Recognition of Peptidyl-Prolyl Cis-Trans Isomerase C by a Nanobody

Peptidyl-prolyl cis-trans isomerase C is an enzyme that speeds rotation about the peptide bond preceding proline. The binder is a nanobody, a single antibody domain with three recognition loops, CDR1 to CDR3.

Target sequence: MTSVNASHILVKTEKEALDILHQIVAKEITFEDAARKYSFCPSKRQGGSLGNFGKGMMVQEFEEACFSDKNKVGDVVGPIKTQFGFHLIKINSRN

Starting nanobody: QVQLVETGGGLVQPGGSLRLSCAASGFTFSDAGMGWARQVPGKGLEWVSYIYDSGSTYYQDSVKGRFTISRDNAKSTVYLQMNSLKPEDTAVYYCATGDPVILEGRGGISWGQGTQVTVSS

Modelled complex:
């Protein structure tokens, strides 16, 4: 089974997600600090870390982004829309 | 050990109300997000509502304006007030804790045993 280690940031609007992505790309803030500052999810306390997961464990849009060959380890992916809002995803490792 | 115990389900007529409760233990409740999901007969599990540790809330579109999620951190309890109930709300309702992107009874979310809600004439 293929597994992924990822972190995420969840915000309510696409505008917020894009603003945060810009700050991360410009190296004005790290992904982990942005998660702590902006994310709604409880994982914010661990810098957005979700740990390792396999297919079938996440909402579909999130899983598709994490397991896509188009997205490389170290990439920040998004915004990805789910029923909860807009996510930025950092892929930390794959097996 | 995480434990979640749902109560408050039952049989109710269309237009009626129920209040679900979920007593939680085995973790720092005030740091956790809490939610309600439901299993509709013959369908998959779906999120109904979620309340973040901040108090911010999420509702699926079909229940907005009818259902209200709330939490009482002193009692380690999350509630779902369900008003204007419809037959399509008939389901087993589960209390859950964990990050809401983790889905469908798979690792990283703890679930209770569920409570049956039946909306019928």
């Amino acid at each position: 089974m293929t597994s992924v280690n990822a972190s995420h940031i969840l915000v309510k609007t696409e505008k917020e997600a894009l603003d945060i992505l810009h700050q991360i790309v410009a190296k004005e803030i790290t992904f982990e600090d942005a998660a702590r500052k902006y994310s709604f999810c409880p994982s914010k306390r661990q810098g957005g870390s979700l740990g390792n997961f396999g297919k079938g464990m996440m909402v579909q849009e999130f899983e598709e982004a994490c397991f896509s060959d188009k997205n490389k380890v170290g990439d920040v992916v998004g915004p990805i829309k789910t029923q909860f809002g807009f996510h930025l995803i950092k892929i930390n490792s794959r097996n | 050990q995480v434990q979640l115990v749902e109560t408050g389900g039952g049989l109710v007529q269309p237009g009626g109300s129920l209040r679900l409760s979920c007593a939680a233990s085995g973790f720092t409740f005030s740091d956790a997000g809490m939610g309600w999901a439901r299993q509709v007969p013959g369908k998959g599990l779906e999120w109904v509502s979620y309340i973040y540790d901040s108090g911010s809330t999420y509702y699926q579109d079909s229940v907005k304006g009818r259902f209200t999620i709330s939490r009482d951190n002193a009692k380690s309890t999350v509630y779902l007030q369900m008003n204007s109930l419809k037959p399509e709300d008939t389901a087993v309702y589960y209390c859950a804790t964990g990050d809401p992107v983790i889905l469908e009874g798979r690792g990283g979310i703890s679930w209770g045993q569920g409570t049956q809600v039946t909306v019928s004439s």

The target's site combines the nonpolar Leu10, Phe40, Cys41, Pro42, Leu50, Met57, Met58, Val59, Phe62 and Phe84 with the polar His8, Ser43 and Gln83 and the positively charged Lys44 and Arg45. Residues are numbered sequentially along each chain, not by an antibody convention.

All structures and binding outcomes here are computed, not measured. Each candidate carries mutations in the nanobody and is compared with the parent sequence, the best design so far, which it replaces only if predicted to bind better.

For this binder, Asp99Asn with Val101Lys is predicted to hinder binding severely. In the parent's CDR3, Asp99 hydrogen-bonds to the target's His8 and Ser43, while Val101 nestles against the target's His8, Leu50 and Phe62. The candidate has no reliable binding geometry. Removing one charge and placing another in largely nonpolar surroundings could each be responsible.

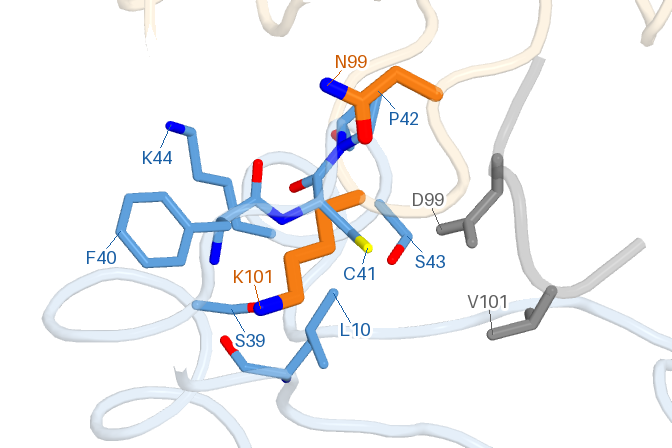
Asp99Asn and Val101Lys laid onto the parent's pose near the target's Leu10 and Ser39 to Lys44, with old side chains gray, new ones orange and target residues blue. Here and below, any dashes link polar atoms that lie close in one sampled model; only those that persist from model to model count as bonds in the text.

With Asp99Asn and Arg106Gln, predicted binding suffers greatly, and no trustworthy complex emerges. The binder's Arg106 only grazes the target's Met57, so suspicion falls on the mutation shared with the previous candidate. Asparagine keeps aspartate's shape but is neutral and swaps a hydrogen-bond acceptor for a donor, which may suit the target's His8 and Ser43 poorly.

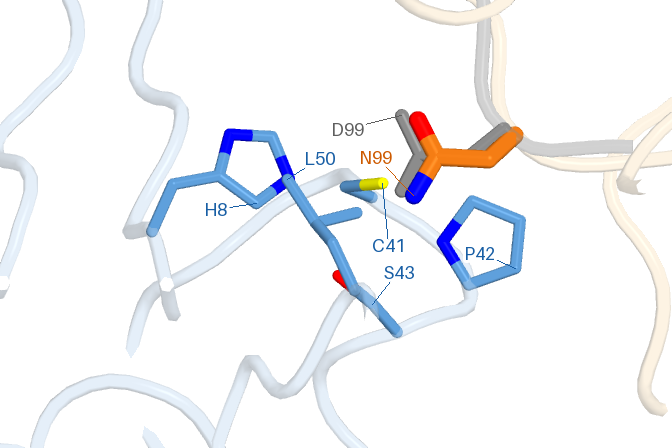
Asp99Asn beside the target's His8, Cys41, Pro42, Ser43 and Leu50.

Given Gly33Trp, affinity for the target will probably decrease. Gly33, in CDR1, lies just within reach of the target's Pro42. The candidate cannot be placed with confidence, perhaps because this close approach leaves little room for a side chain.

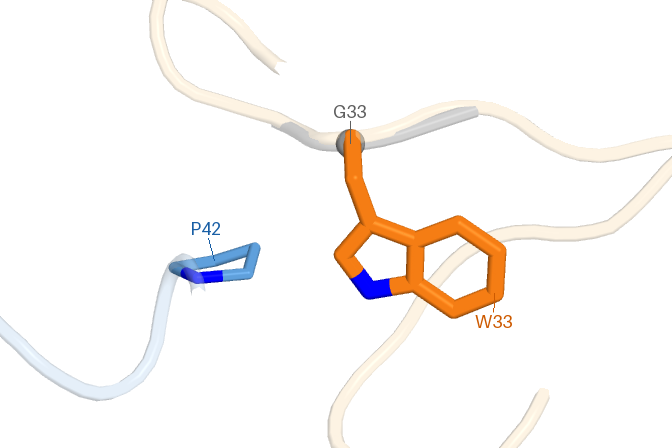
Gly33Trp laid onto the parent's pose, with the target's Pro42.

The Asp99Ile variant is set against the parent sequence, and its predicted binding is far inferior. Isoleucine might in principle rest against the target's Cys41 and Leu50 as aspartate does, but it cannot hydrogen-bond to His8 or Ser43. No dependable geometry is found. As a lone mutation, it shows that changing position 99 is enough to upset the modelled interface.

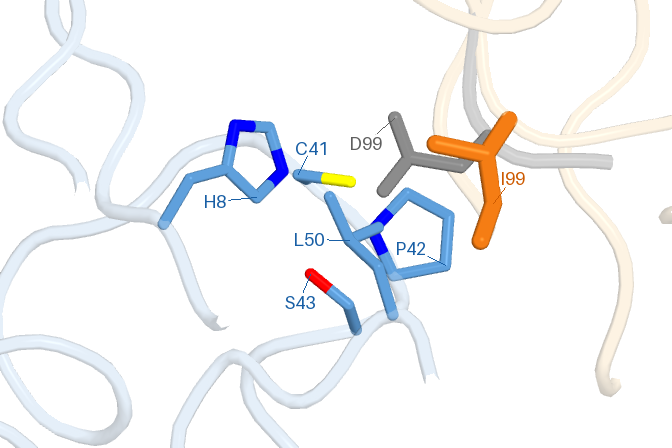
Asp99Ile among the target's His8, Cys41, Pro42, Ser43 and Leu50.

For this binder, Tyr52Val with Arg106Lys is expected to hinder binding. The CDR2 residue Tyr52 spreads its ring over the target's Leu10, Phe40 and Cys41, a span valine probably cannot cover. Lysine preserves the charge at the peripheral position 106 and seems the milder change, but the pair is not separated and the candidate's placement is uncertain.

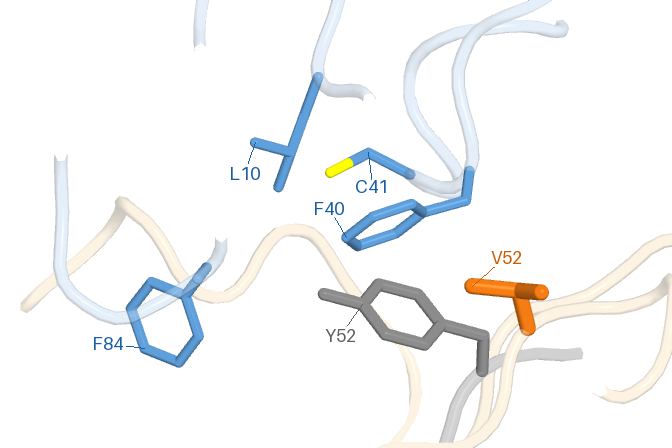
Tyr52Val with the target's Leu10, Phe40, Cys41 and Phe84.

With Tyr50Phe and Ser56Gly, computed binding suffers. In CDR2, Tyr50 brushes the target's Pro42 and Ser56 leans on the target's Phe40. One mutation removes a hydroxyl, and the other removes a side chain and loosens the backbone. Without a credible model of the complex, neither can be singled out.

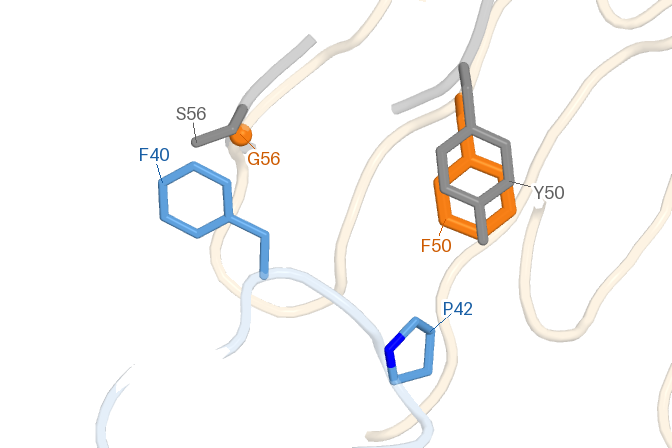
Tyr50Phe and Ser56Gly near the target's Phe40 and Pro42.

Should Gly33Phe accompany Tyr50Thr, affinity will probably fall sharply. Both parent residues lightly touch the target's Pro42, and the candidate finds no settled orientation. Moving an aromatic ring from position 50 to position 33 evidently does not preserve the fit, possibly through crowding at one place and a gap at the other.

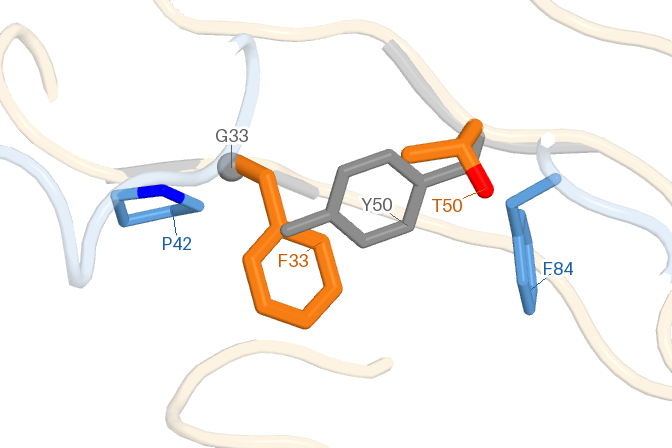
Gly33Phe and Tyr50Thr laid onto the parent's pose, with the target's Pro42 and Phe84.

Set against the parent sequence, the Ser54Ile and Leu103Gln variant proves inferior in predicted binding. The binder's Ser54 has no lasting contact, whereas its Leu103 lies against the target's Met58 and shares a backbone hydrogen bond with Met57. A polar glutamine may suit the methionine less well, although the complex is too uncertain to confirm this or to clear Ser54Ile.

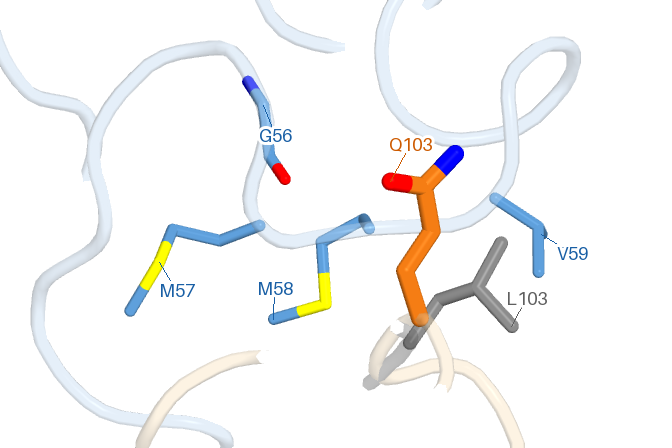
Leu103Gln alongside the target's Gly56, Met57, Met58 and Val59.

For this binder, Tyr52Arg with Asp99Gly is predicted to hinder binding greatly. Arginine brings a charge to the nonpolar patch of the target's Leu10, Phe40 and Cys41, and glycine gives up the side-chain hydrogen bonds to His8 and Ser43. Either could explain the lack of a convincing complex.

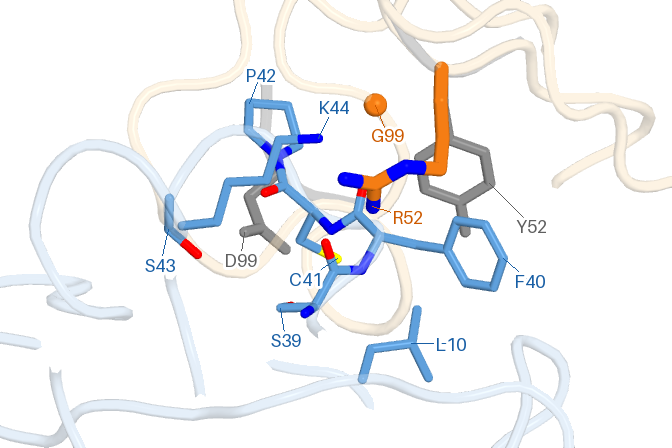
Tyr52Arg and Asp99Gly laid onto the parent's pose near the target's Leu10 and Ser39 to Lys44.

As for Tyr58Phe with Val101Leu, modelled binding suffers, and the orientation becomes doubtful. The binder's Tyr58 rests on the target's Gln83 and Phe84, and phenylalanine keeps its ring without the hydroxyl. Leucine is longer than valine and branches differently, so it may fit badly among the target's His8, Leu50 and Phe62. Two conservative mutations need not add up to a harmless pair.

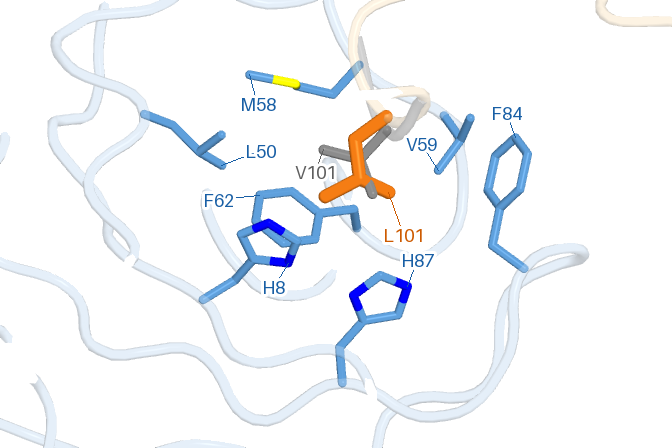
Val101Leu amid the target's His8, Leu50, Met58, Val59, Phe62, Phe84 and His87.

In the event of Asp53Glu, affinity will probably decrease. Asp53, in CDR2, forms salt bridges with the target's Lys44 and Arg45. Glutamate retains the charge, yet no reliable arrangement results, suggesting that the extra methylene misplaces the carboxylate or disturbs the loop.

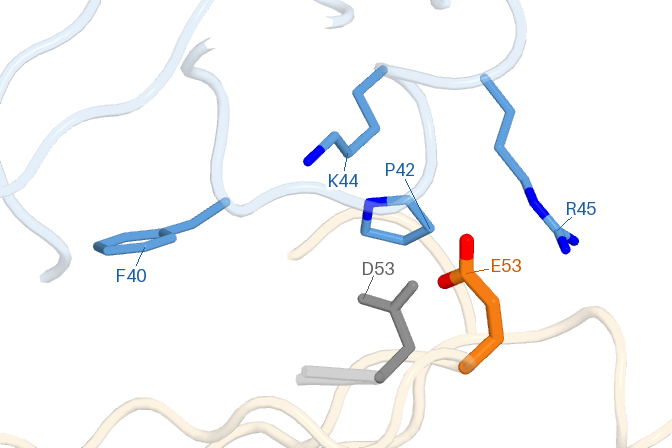
Asp53Glu near the target's Phe40, Pro42, Lys44 and Arg45.

The Pro100Trp and Leu103Gln variant, compared with the parent sequence, shows far inferior computed binding. The binder's Pro100 fits against the target's Cys41 and Phe84 while stiffening CDR3. Tryptophan is much larger and lacks that restraint. The candidate has no clear placement, and since it fares worse than the earlier one carrying Leu103Gln, the proline's loss probably contributes.

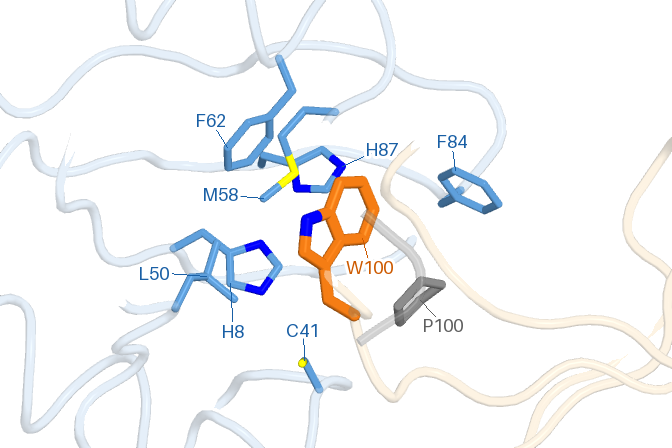
Pro100Trp surrounded by target residues including His8, Cys41, Met58, Phe62 and Phe84.

For this binder, Asp99Ile with Val101Leu is expected to hinder binding severely. The hydrogen bonds from position 99 to the target's His8 and Ser43 again become impossible, and no believable complex forms. Asp99Ile is very damaging by itself, so this says little about leucine except that it offers no rescue.

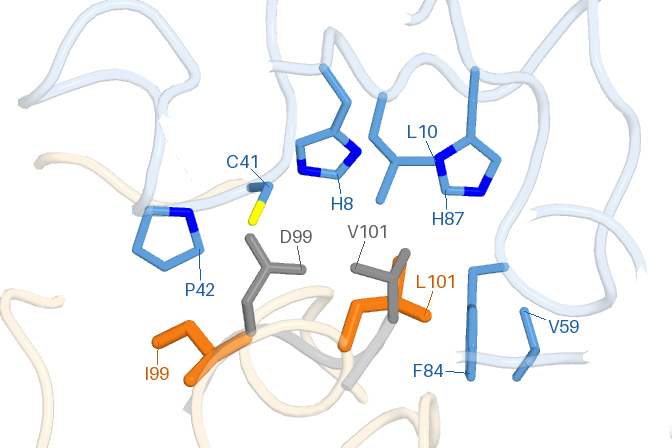
Asp99Ile and Val101Leu with target residues including His8, Cys41, Val59 and Phe84.

On the matter of Ile102Ala, predicted binding improves. This CDR3 residue touches the target's Met58 both before and after, so a methyl group suffices for the contact. Shedding bulk may let the loop settle more comfortably, although the contacts do not reveal the cause. This candidate becomes the parent sequence.

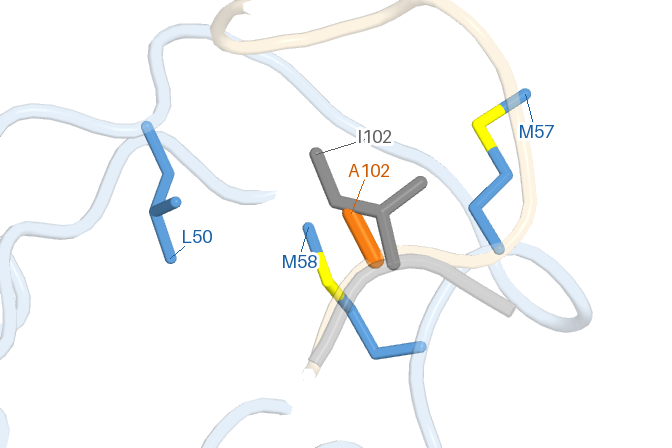
Ile102Ala beside the target's Leu50, Met57 and Met58.

With Gly33Asp and Arg106Lys added, affinity will probably drop steeply. In the new parent, Gly33 still skims the target's Pro42, and Arg106 now rests against the target's Met57. The candidate has no secure orientation. Lysine may weaken the latter contact, but aspartate's poor showing alongside tryptophan and phenylalanine also suggests little room at position 33. The parent stays.

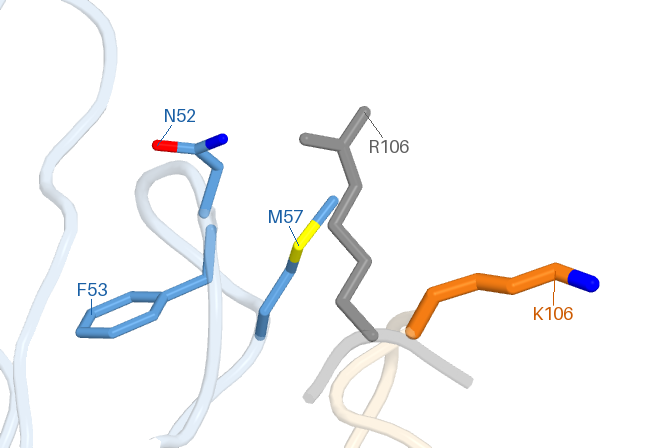
Arg106Lys near the target's Asn52, Phe53 and Met57.

The Tyr58Asn and Glu104Asn variant is set against the parent sequence, and its predicted binding is superior. At position 58, asparagine keeps contact with the target's Phe84 but gives up tyrosine's contact and hydrogen bond with Gln83. The binder's framework residues Trp47 and Gln60 now hydrogen-bond to Gln83 instead, perhaps because the smaller side chain lets them approach. In CDR3, Glu104 only skirts the target's Gly56 and Met57, whereas the neutral Asn104 settles against Val59.

The rearrangement costs the binder's Val101 its contact with the target's Leu50, and both Leu103 and Arg106 their links to the target's Met57. Neither mutation can be credited alone, and both pass into the parent sequence.

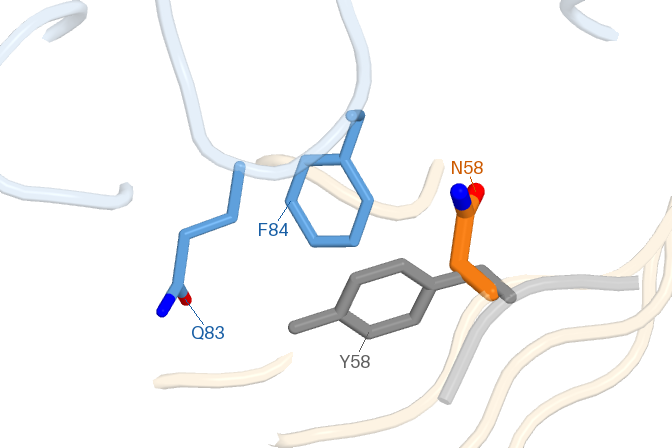
Tyr58Asn with the target's Gln83 and Phe84.

For this binder, Ser54Asp with Ile109Val is predicted to help binding. Position 54 in CDR2 only grazes the target's Phe40 with either side chain, position 109 in CDR3 has no persistent contact, and the binder's Asp53 loses its salt bridge to the target's Lys44. The contacts do not explain the gain. Both mutations are kept.

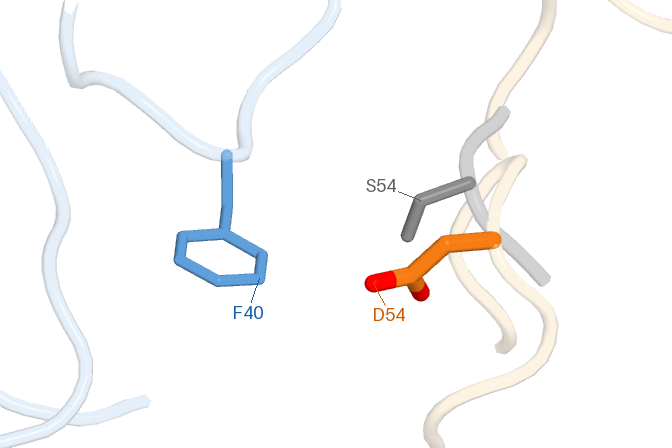
Ser54Asp near the target's Phe40.

The best design overall thus carries Ser54Asp, Tyr58Asn, Ile102Ala, Glu104Asn and Ile109Val. It is predicted to bind far better than the starting nanobody, and its interface is modelled with confidence.

Final nanobody: QVQLVETGGGLVQPGGSLRLSCAASGFTFSDAGMGWARQVPGKGLEWVSYIYDDGSTNYQDSVKGRFTISRDNAKSTVYLQMNSLKPEDTAVYYCATGDPVALNGRGGVSWGQGTQVTVSS

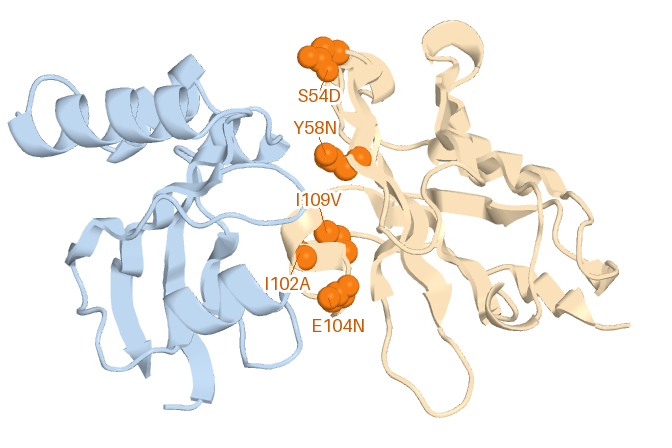
The whole final complex, with the target pale blue, the binder pale orange and side chains that differ from the start as orange spheres.

The predictions favor an interface centered on CDR3. The binder's Asp99 supplies a short carboxylate to the target's His8 and Ser43, and every candidate that replaces it fares far worse. Pro100 offers a compact ring to the target's Cys41 and Phe84. Val101 offers a small branched hydrophobe to Met58, Val59, Phe62 and Phe84, plus a backbone hydrogen bond to Val59. Alanine is preferred to isoleucine at position 102.

Around this core, the favored binder keeps the aromatic Tyr52 against the target's Leu10 and Phe40, and the acidic Asp31 paired with the target's Arg45. Its framework holds the target's Gln83 through contact with Trp47 and hydrogen bonds from Gln60 and Asp61. Asparagines at 58 and 104 are favored as a pair, as are Asp54 and Val109.

The predictions argue against replacing Asp99, adding bulk at Gly33 or lengthening Asp53. They also discourage enlarging Pro100 or Val101 and replacing Tyr52 or Leu103, though that evidence comes only from paired mutations. This target appears to reward a conserved polar anchor within close nonpolar packing, with smaller side chains at selected positions around it.